# Fitting a nanobody to an Aha1-like domain

How does a binder grip a surface where aromatic rings and small, flat residues lie among charged side chains? It has to cover the nonpolar patches closely without stripping water from charges that it cannot pair. That was the problem posed by this site on a Bacteroidota protein containing an Activator of Hsp90 ATPase homologue 1/2-like C-terminal domain.

Target sequence: MIHRIVEKSIMIHVKPEIVWQVFTNARLTRQMGGEYVTDWKTGSAFGWKGLDGRMYTNGKILDLVPGKMIRHDLLNDCNSKEQTAVITYHFHEKQGSTLLQAREEIMYAVTEKQYREVSQGWNAALEAVKQIAEANNIP

Starting nanobody (VHH), 113 residues: EVQLVESGGGVVQPGGSLRLSCVASRITKPLLMVAWYRQTPGNQRDWLATIGVLGITGYADSVKGRFTVSRDNAKNTVYLQMNSLRPEDTALYYCRDEVNDYWGQGTLVTVSS

In silico complex, binder last:
């Protein structure tokens, strides 16, 4: 089994409850192109439904601490059920701000170029979460 | 105004490979959710593959295992790697920004013996 790990973090200048909603409140998540379809319970399946109505990738919630941590996998194909990644998010409170850490454990062989592309994708993803969270001043 | 430009199309023999590129003309916002489609004359555009953020990808059954979508965010570019090309892959290929609903103008791929 060959794997690589991408780990990125970003400081978001709103409290963790707001950052959490970027993942769990579809009005916010859809600004990234879709929404999670899940009940947000450990052991439950989940999927991503795009704005086009398509169900993309699927996985299972492996562990969840509301407002603090999400750990889930991604499956290659619904028929194969082969795990392709494990993704972990930590939401650390920093005096009214949030340090959001994302970690992807890649479960397949990747080239250095592919690894850099995944890493850059996480930078872009975290920046999108930051912009949405900071623009959305939820009372 | 964001404008998507596809490139990398051309003529290739069956079994060959091509890599298409989709470049955004504005870089103030990264591309978040980008899909590839193709179209033959007289038909609707067929979805092929999507790459998003947060680890999201998806593929149509017709291209799964042969096509791979990827991105280089430093270049604000999304790629479609097409391997094991067949004559039925001949089409005009488009990228679409799914968040903002922008389309490119298309790049032609012809697979012929």
């Amino acid at each position: 089994m060959i794997h690589r790990i991408v780990e990125k973090s970003i400081m978001i200048h709103v409290k963790p409850e707001i950052v959490w909603q970027v993942f769990t409140n579809a009005r916010l998540t859809r600004q990234m192109g879709g929404e999670y379809v899940t009940d947000w319970k450990t052991g439950s399946a989940f999927g991503w439904k795009g704005l086009d109505g398509r169900m993309y990738t699927n996985g299972k919630i492996l562990d969840l601490v509301p407002g603090k941590m999400i750990r889930h996998d991604l499956l290659n194909d619904c028929n194969s059920k082969e795990q392709t990644a494990v993704i972990t998010y930590h939401f650390h409170e920093k005096q009214g701000s949030t340090l959001l850490q994302a970690r992807e454990e890649i479960m397949y062989a990747v080239t250095e170029k592919q690894y850099r592309e995944v890493s850059q994708g996480w930078n872009a993803a975290l920046e999108a979460v930051k912009q949405i969270a900071e623009a959305n001043n939820i009372p | 105004e964001v404008q998507l430009v596809e490139s990398g199309g051309g003529v290739v023999q069956p079994g060959g490979s091509l890599r298409l590129s989709c470049v955004a003309s504005r870089i103030t916002k990264p591309l978040l959710m980008v899909a590839w489609y193709r179209q033959t004359p007289g038909n609707q555009r067929d979805w092929l593959a999507t790459i998003g953020v947060l680890g999201i990808t998806g593929y149509a059954d017709s291209v799964k295992g042969r096509f791979t979508v990827s991105r280089d965010n430093a270049k604000n570019t999304v790629y479609l790697q097409m391997n094991s090309l067949r004559p039925e892959d001949t089409a005009l290929y488009y990228c679409r920004d799914e968040v903002n609903d922008y389309w490119g103008q298309g790049t032609l791929v012809t697979v012929s013996s």

Residues are numbered sequentially along each chain, not by an antibody scheme. All structures and binding outcomes here were predicted by computation, and none was measured. Each mutant was made from, and compared with, the working design, meaning the best one found up to that point.

## 1. G58A

Replacing Gly58 in CDR2 with alanine reduced predicted binding. Glycine had only grazed target Tyr56, whereas the new methyl group rested against it, and binder Leu54 also reached target Ala125. These added contacts did not explain the decline, and glycine was kept.

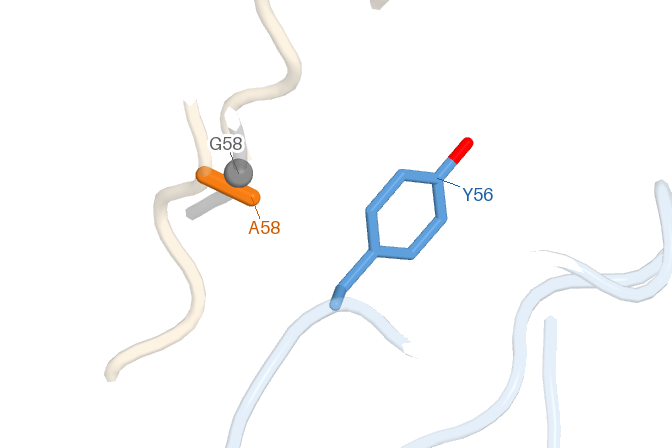
G58A beside target Tyr56, with the old side chain in gray, the new one in orange and the target in blue. Each close-up shows one of several predicted models, with close polar atoms joined by dashes; only those that persist from model to model count as bonds in the text.

## 2. V99S

With serine in place of Val99 in CDR3, the nanobody was far less likely to bind, by the model. Valine had brushed target Gln31, Met32, Gly33 and Leu51, while the smaller, polar serine stayed near only Gly33 and Leu51. Binder Leu32 shifted from target Ala128 to Met32, and binder Arg19 gained a salt bridge to target Glu117. The lost nonpolar cover may have mattered more than that ion pair. Valine stayed.

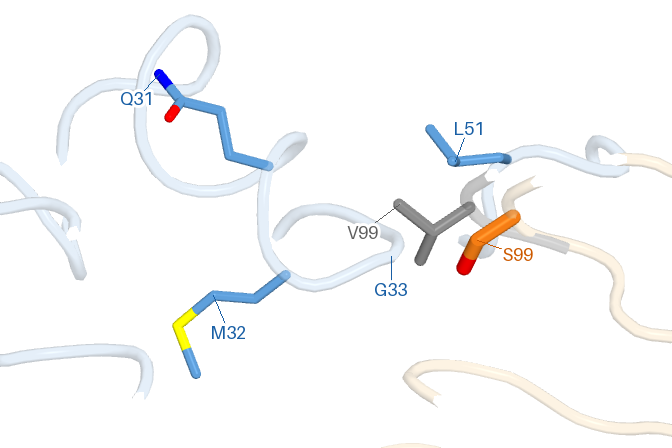
V99S with target Gln31, Met32, Gly33 and Leu51.

## 3. T57I

Predicted binding was essentially unchanged when CDR2 Thr57 became isoleucine. Both side chains only skirted target Tyr56 and Thr57, so the extra hydrophobic surface probably had little to bury itself against. The replacement was not adopted.

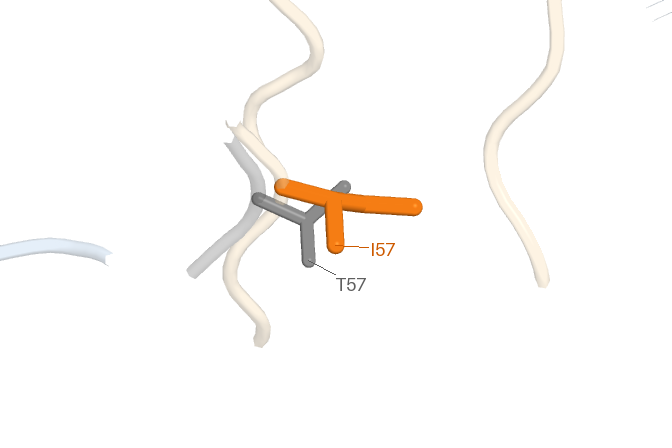
T57I, with no target residue close enough to be drawn.

## 4. G55F/V99W

Phenylalanine at CDR2 position 55, together with tryptophan at CDR3 position 99, greatly reduced predicted binding. Gly55 had lain at the edge of target Leu74, and Val99 had lightly touched the patch around target Gly33. The mutant could not be placed reliably on the target. Crowding was plausible, but neither ring could be singled out, and both were discarded.

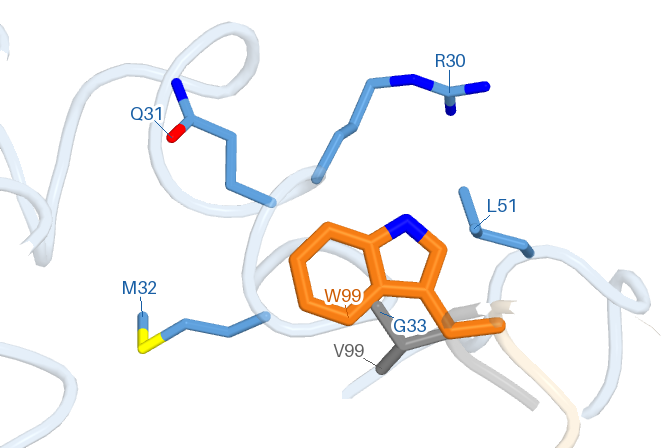
V99W with target Arg30, Gln31, Met32, Gly33 and Leu51.

## 5. M33L

Changing CDR1 Met33 to leucine made binding less likely, by the model. Methionine had spanned target Gly33 and Tyr56, while leucine met Gly50 instead. Binder Leu32 again moved from target Ala128 to Met32. Target Glu117 gained a salt bridge from binder Arg19 and a hydrogen bond from binder Ser70, but these apparently did not make up for methionine's flexible reach. Met33 was retained.

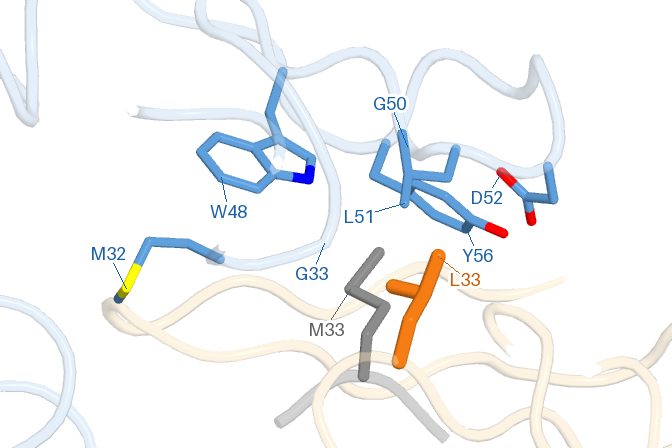
M33L with target Met32, Gly33, Trp48, Gly50, Leu51, Asp52 and Tyr56.

## 6. V99F

Phenylalanine alone at binder position 99 sharply reduced predicted binding. Valine's light contacts gave way to a complex with no dependable arrangement. Since serine had also fared badly, the position seemed to need a nonpolar side chain of modest size, and valine remained.

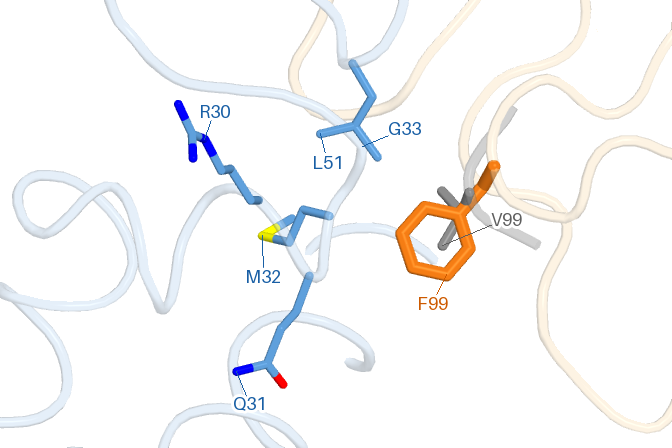
V99F with target Arg30, Gln31, Met32, Gly33 and Leu51.

## 7. M33S/E98M

The mutant combining serine at CDR1 position 33 with methionine at CDR3 position 98 was less likely to bind, by the model. Glu98 had held a negative charge near target Asp52, and Met98 lay against that residue without the repulsion. Ser33, however, lost target Tyr56 and only skimmed Met32 and Gly33. That loss may have outweighed any electrostatic relief, though the effects were not separated. Neither replacement was kept.

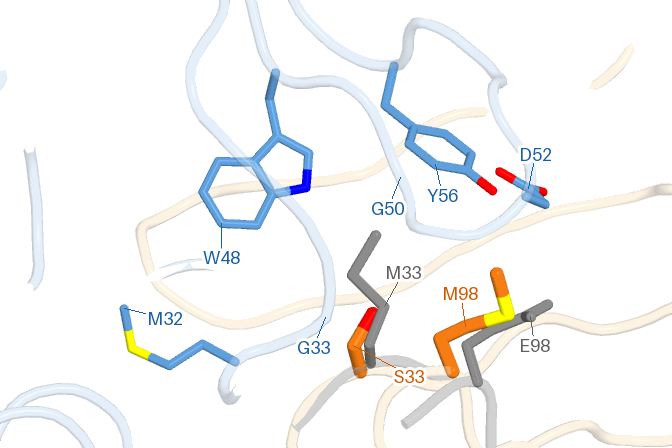
M33S/E98M with target Met32, Gly33, Trp48, Gly50, Asp52 and Tyr56.

## 8. K29F/I56E

Replacing CDR1 Lys29 with phenylalanine and CDR2 Ile56 with glutamate improved predicted binding. Lysine had made no lasting contact, but the ring settled onto a target helix at Ala128, Gln131 and Ile132. Beside it, binder Pro30 gained contact with target Glu127 and Ala128, and binder Thr28 formed a backbone hydrogen bond to target Gln131. A small alanine can leave room on a helix for just such a ring.

Binder Glu56 kept isoleucine's contact with target Tyr56 but exchanged Trp48 for Thr57. Elsewhere, binder Trp47 left target Tyr56, binder Leu54 left target Met32, and binder Arg19 no longer sat near the like charge of target Lys113. The new helix contacts offered an attractive explanation, but neither replacement was tested alone. Both entered the working design.

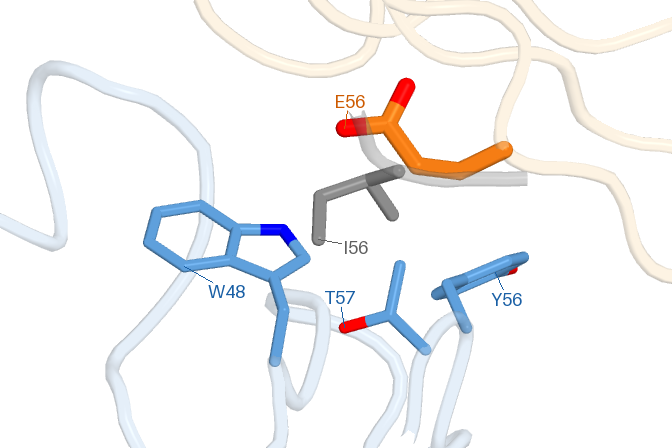
I56E with target Trp48, Tyr56 and Thr57.

## 9. G58A

On the new working design, alanine at binder position 58 greatly reduced predicted binding. Glycine had still just reached target Tyr56, and the mutant yielded no trustworthy placement. Alanine had now been unfavorable in both backgrounds, suggesting a need for glycine's small size or backbone freedom. Gly58 stayed.

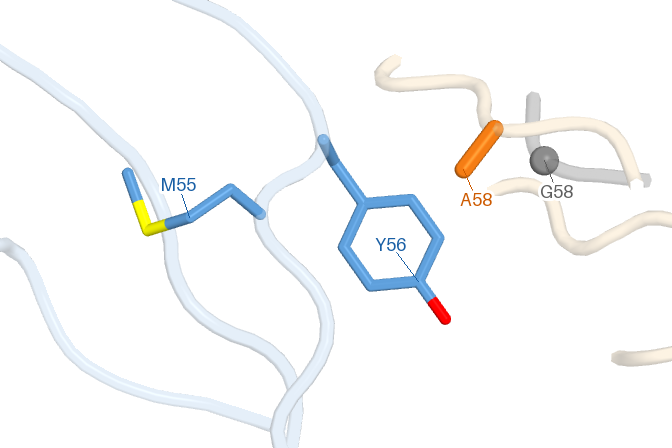
G58A with target Met55 and Tyr56.

## 10. L54V

Shortening CDR2 Leu54 to valine left the nanobody less likely to bind, by the model. Leucine had covered target Gly121 and Trp122, while valine reached only Trp122. Binder Trp47 regained target Tyr56, but binder Thr28 lost its hydrogen bond and binder Asn73 no longer rested on target Gln120. Leucine's length probably helped seat the loop on the helix, and it was retained.

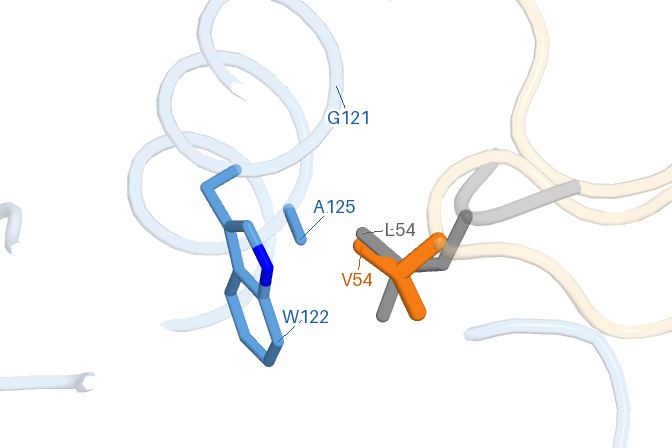
L54V with target Gly121, Trp122 and Ala125.

## 11. V53T/E56N

Threonine for Val53 and asparagine for Glu56, both in CDR2, reduced predicted binding by a wide margin. Threonine kept valine's contact with target Ala125 but lost Gly121, while asparagine kept target Thr57 and traded Tyr56 for Trp48. A hydroxyl facing a nonpolar patch could have been costly, as could leaving the tyrosine. The pair was dropped with the cause unresolved.

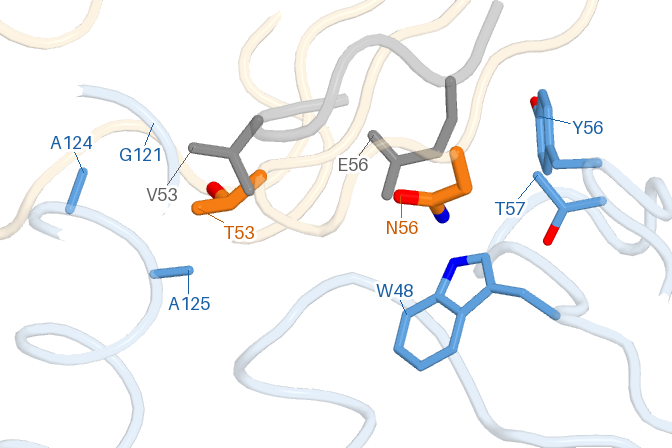
V53T/E56N with target Trp48, Tyr56, Thr57, Gly121, Ala124 and Ala125.

## 12. P30I/T50D

With isoleucine at CDR1 position 30 and aspartate at CDR2 position 50, binding was far less likely, by the model. Pro30 had lain across target Ala124, Glu127 and Ala128, and Thr50 had both touched and hydrogen-bonded to target Tyr56. No reliable complex emerged for the mutant. Loosening the loop or burying a charge might each have contributed, and neither replacement was carried forward.

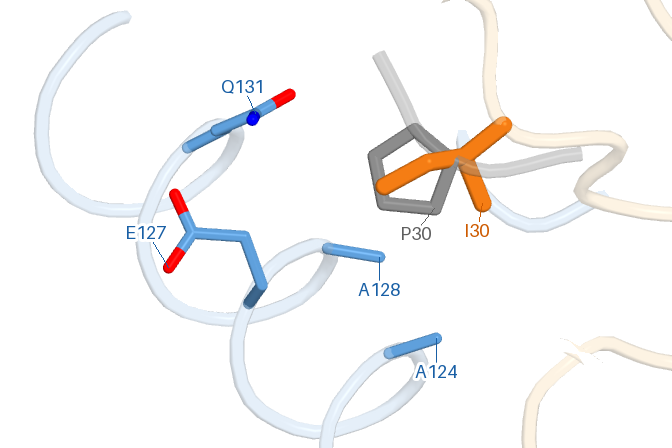
P30I with target Ala124, Glu127, Ala128 and Gln131.

## 13. V53F

Enlarging binder Val53 to phenylalanine strongly reduced predicted binding. The ring kept target Ala125 and reached Met32, but gave up Gly121. Binder Leu54 also lost Gly121, and binder Pro30 came away from target Glu127 and Ala128. The bulk seemed to pry neighboring residues off the helix, so valine's compact shape looked the better fit. It stayed.

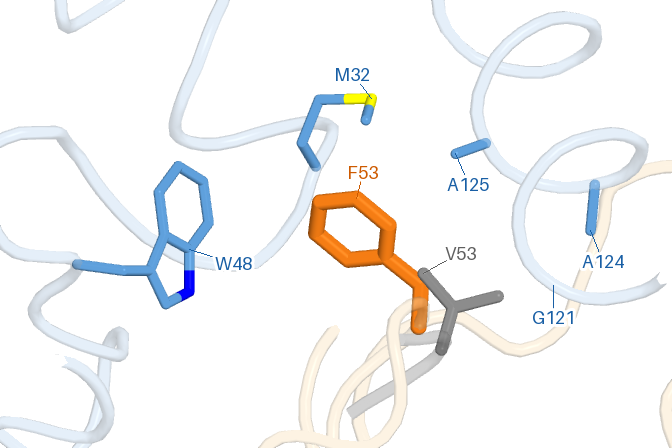
V53F with target Met32, Trp48, Gly121, Ala124 and Ala125.

## 14. G52L

Leucine in place of CDR2 Gly52 made the nanobody more likely to bind, by the model. Glycine had lacked a consistent partner, whereas leucine leaned against target Tyr56. Binder Met33 also gained contact with target Gly50 and Asp52. Binder Thr50 lost its hydrogen bond to the tyrosine, which suggested that the added packing was worth more than that bond. Leu52 joined the working design.

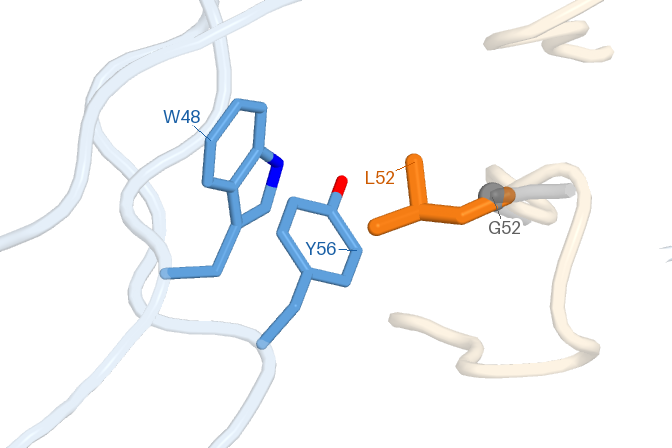
G52L with target Trp48 and Tyr56.

## 15. P30I/V53F

When binder Pro30 became isoleucine and Val53 became phenylalanine, predicted binding was reduced. Isoleucine held target Glu127 and Ala128 but lost Ala124, and the ring met target Met32 and Ala125 in place of Gly121. Binder Phe29 lost target Ala128 and Gln131, and the hydrogen bond from binder Thr28 disappeared. The loosening of CDR1 resembled that with V53F alone, although isoleucine's share was unknown. Both were set aside.

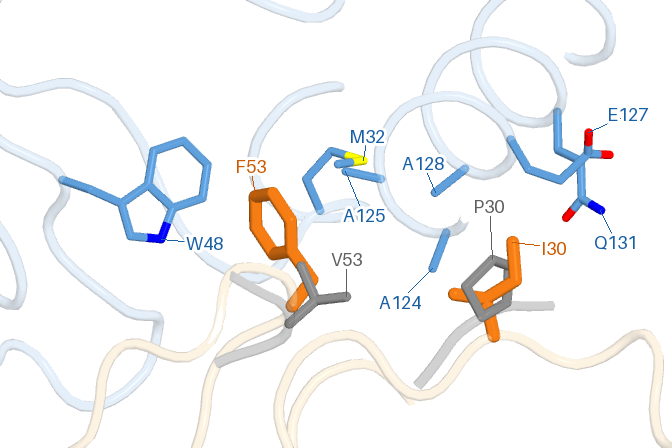
P30I/V53F with target Met32, Trp48, Ala124, Ala125, Glu127, Ala128 and Gln131.

## What this target wants from a binder

The best design was mutant 14, carrying K29F/G52L/I56E. By the model, it was far more likely to bind than the starting nanobody, and its interface was predicted with confidence.

Final sequence: EVQLVESGGGVVQPGGSLRLSCVASRITFPLLMVAWYRQTPGNQRDWLATILVLGETGYADSVKGRFTVSRDNAKNTVYLQMNSLRPEDTALYYCRDEVNDYWGQGTLVTVSS

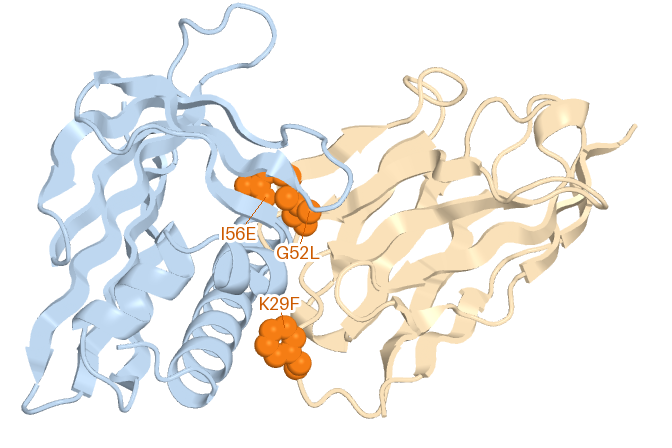
The final complex, with the target in pale blue, the binder in pale orange and side chains that differ from the start as orange spheres.

The predictions favored close, largely nonpolar cover of two regions. Along the target helix from Gly121 to Ile132, the binder did best with an aromatic ring at 29, proline at 30, compact valine at 53 and the longer leucine at 54, supported by Leu32 and the backbone hydrogen bond from Thr28. Around target Tyr56 and the nearby loop, it did best with leucine at 52 and flexible methionine at 33, alongside Thr50 and Glu56. Binder Phe29 and Glu56 were favored only as a pair.

The predictions also favored keeping binder Gly58 and Val99, although both initially made only faint contact. They disfavored a ring at binder position 53 or 99, serine at 99, and shorter side chains at 33 or 54. A new salt bridge or the removal of a like charge did not rescue predicted binding when nonpolar contacts were lost along the way.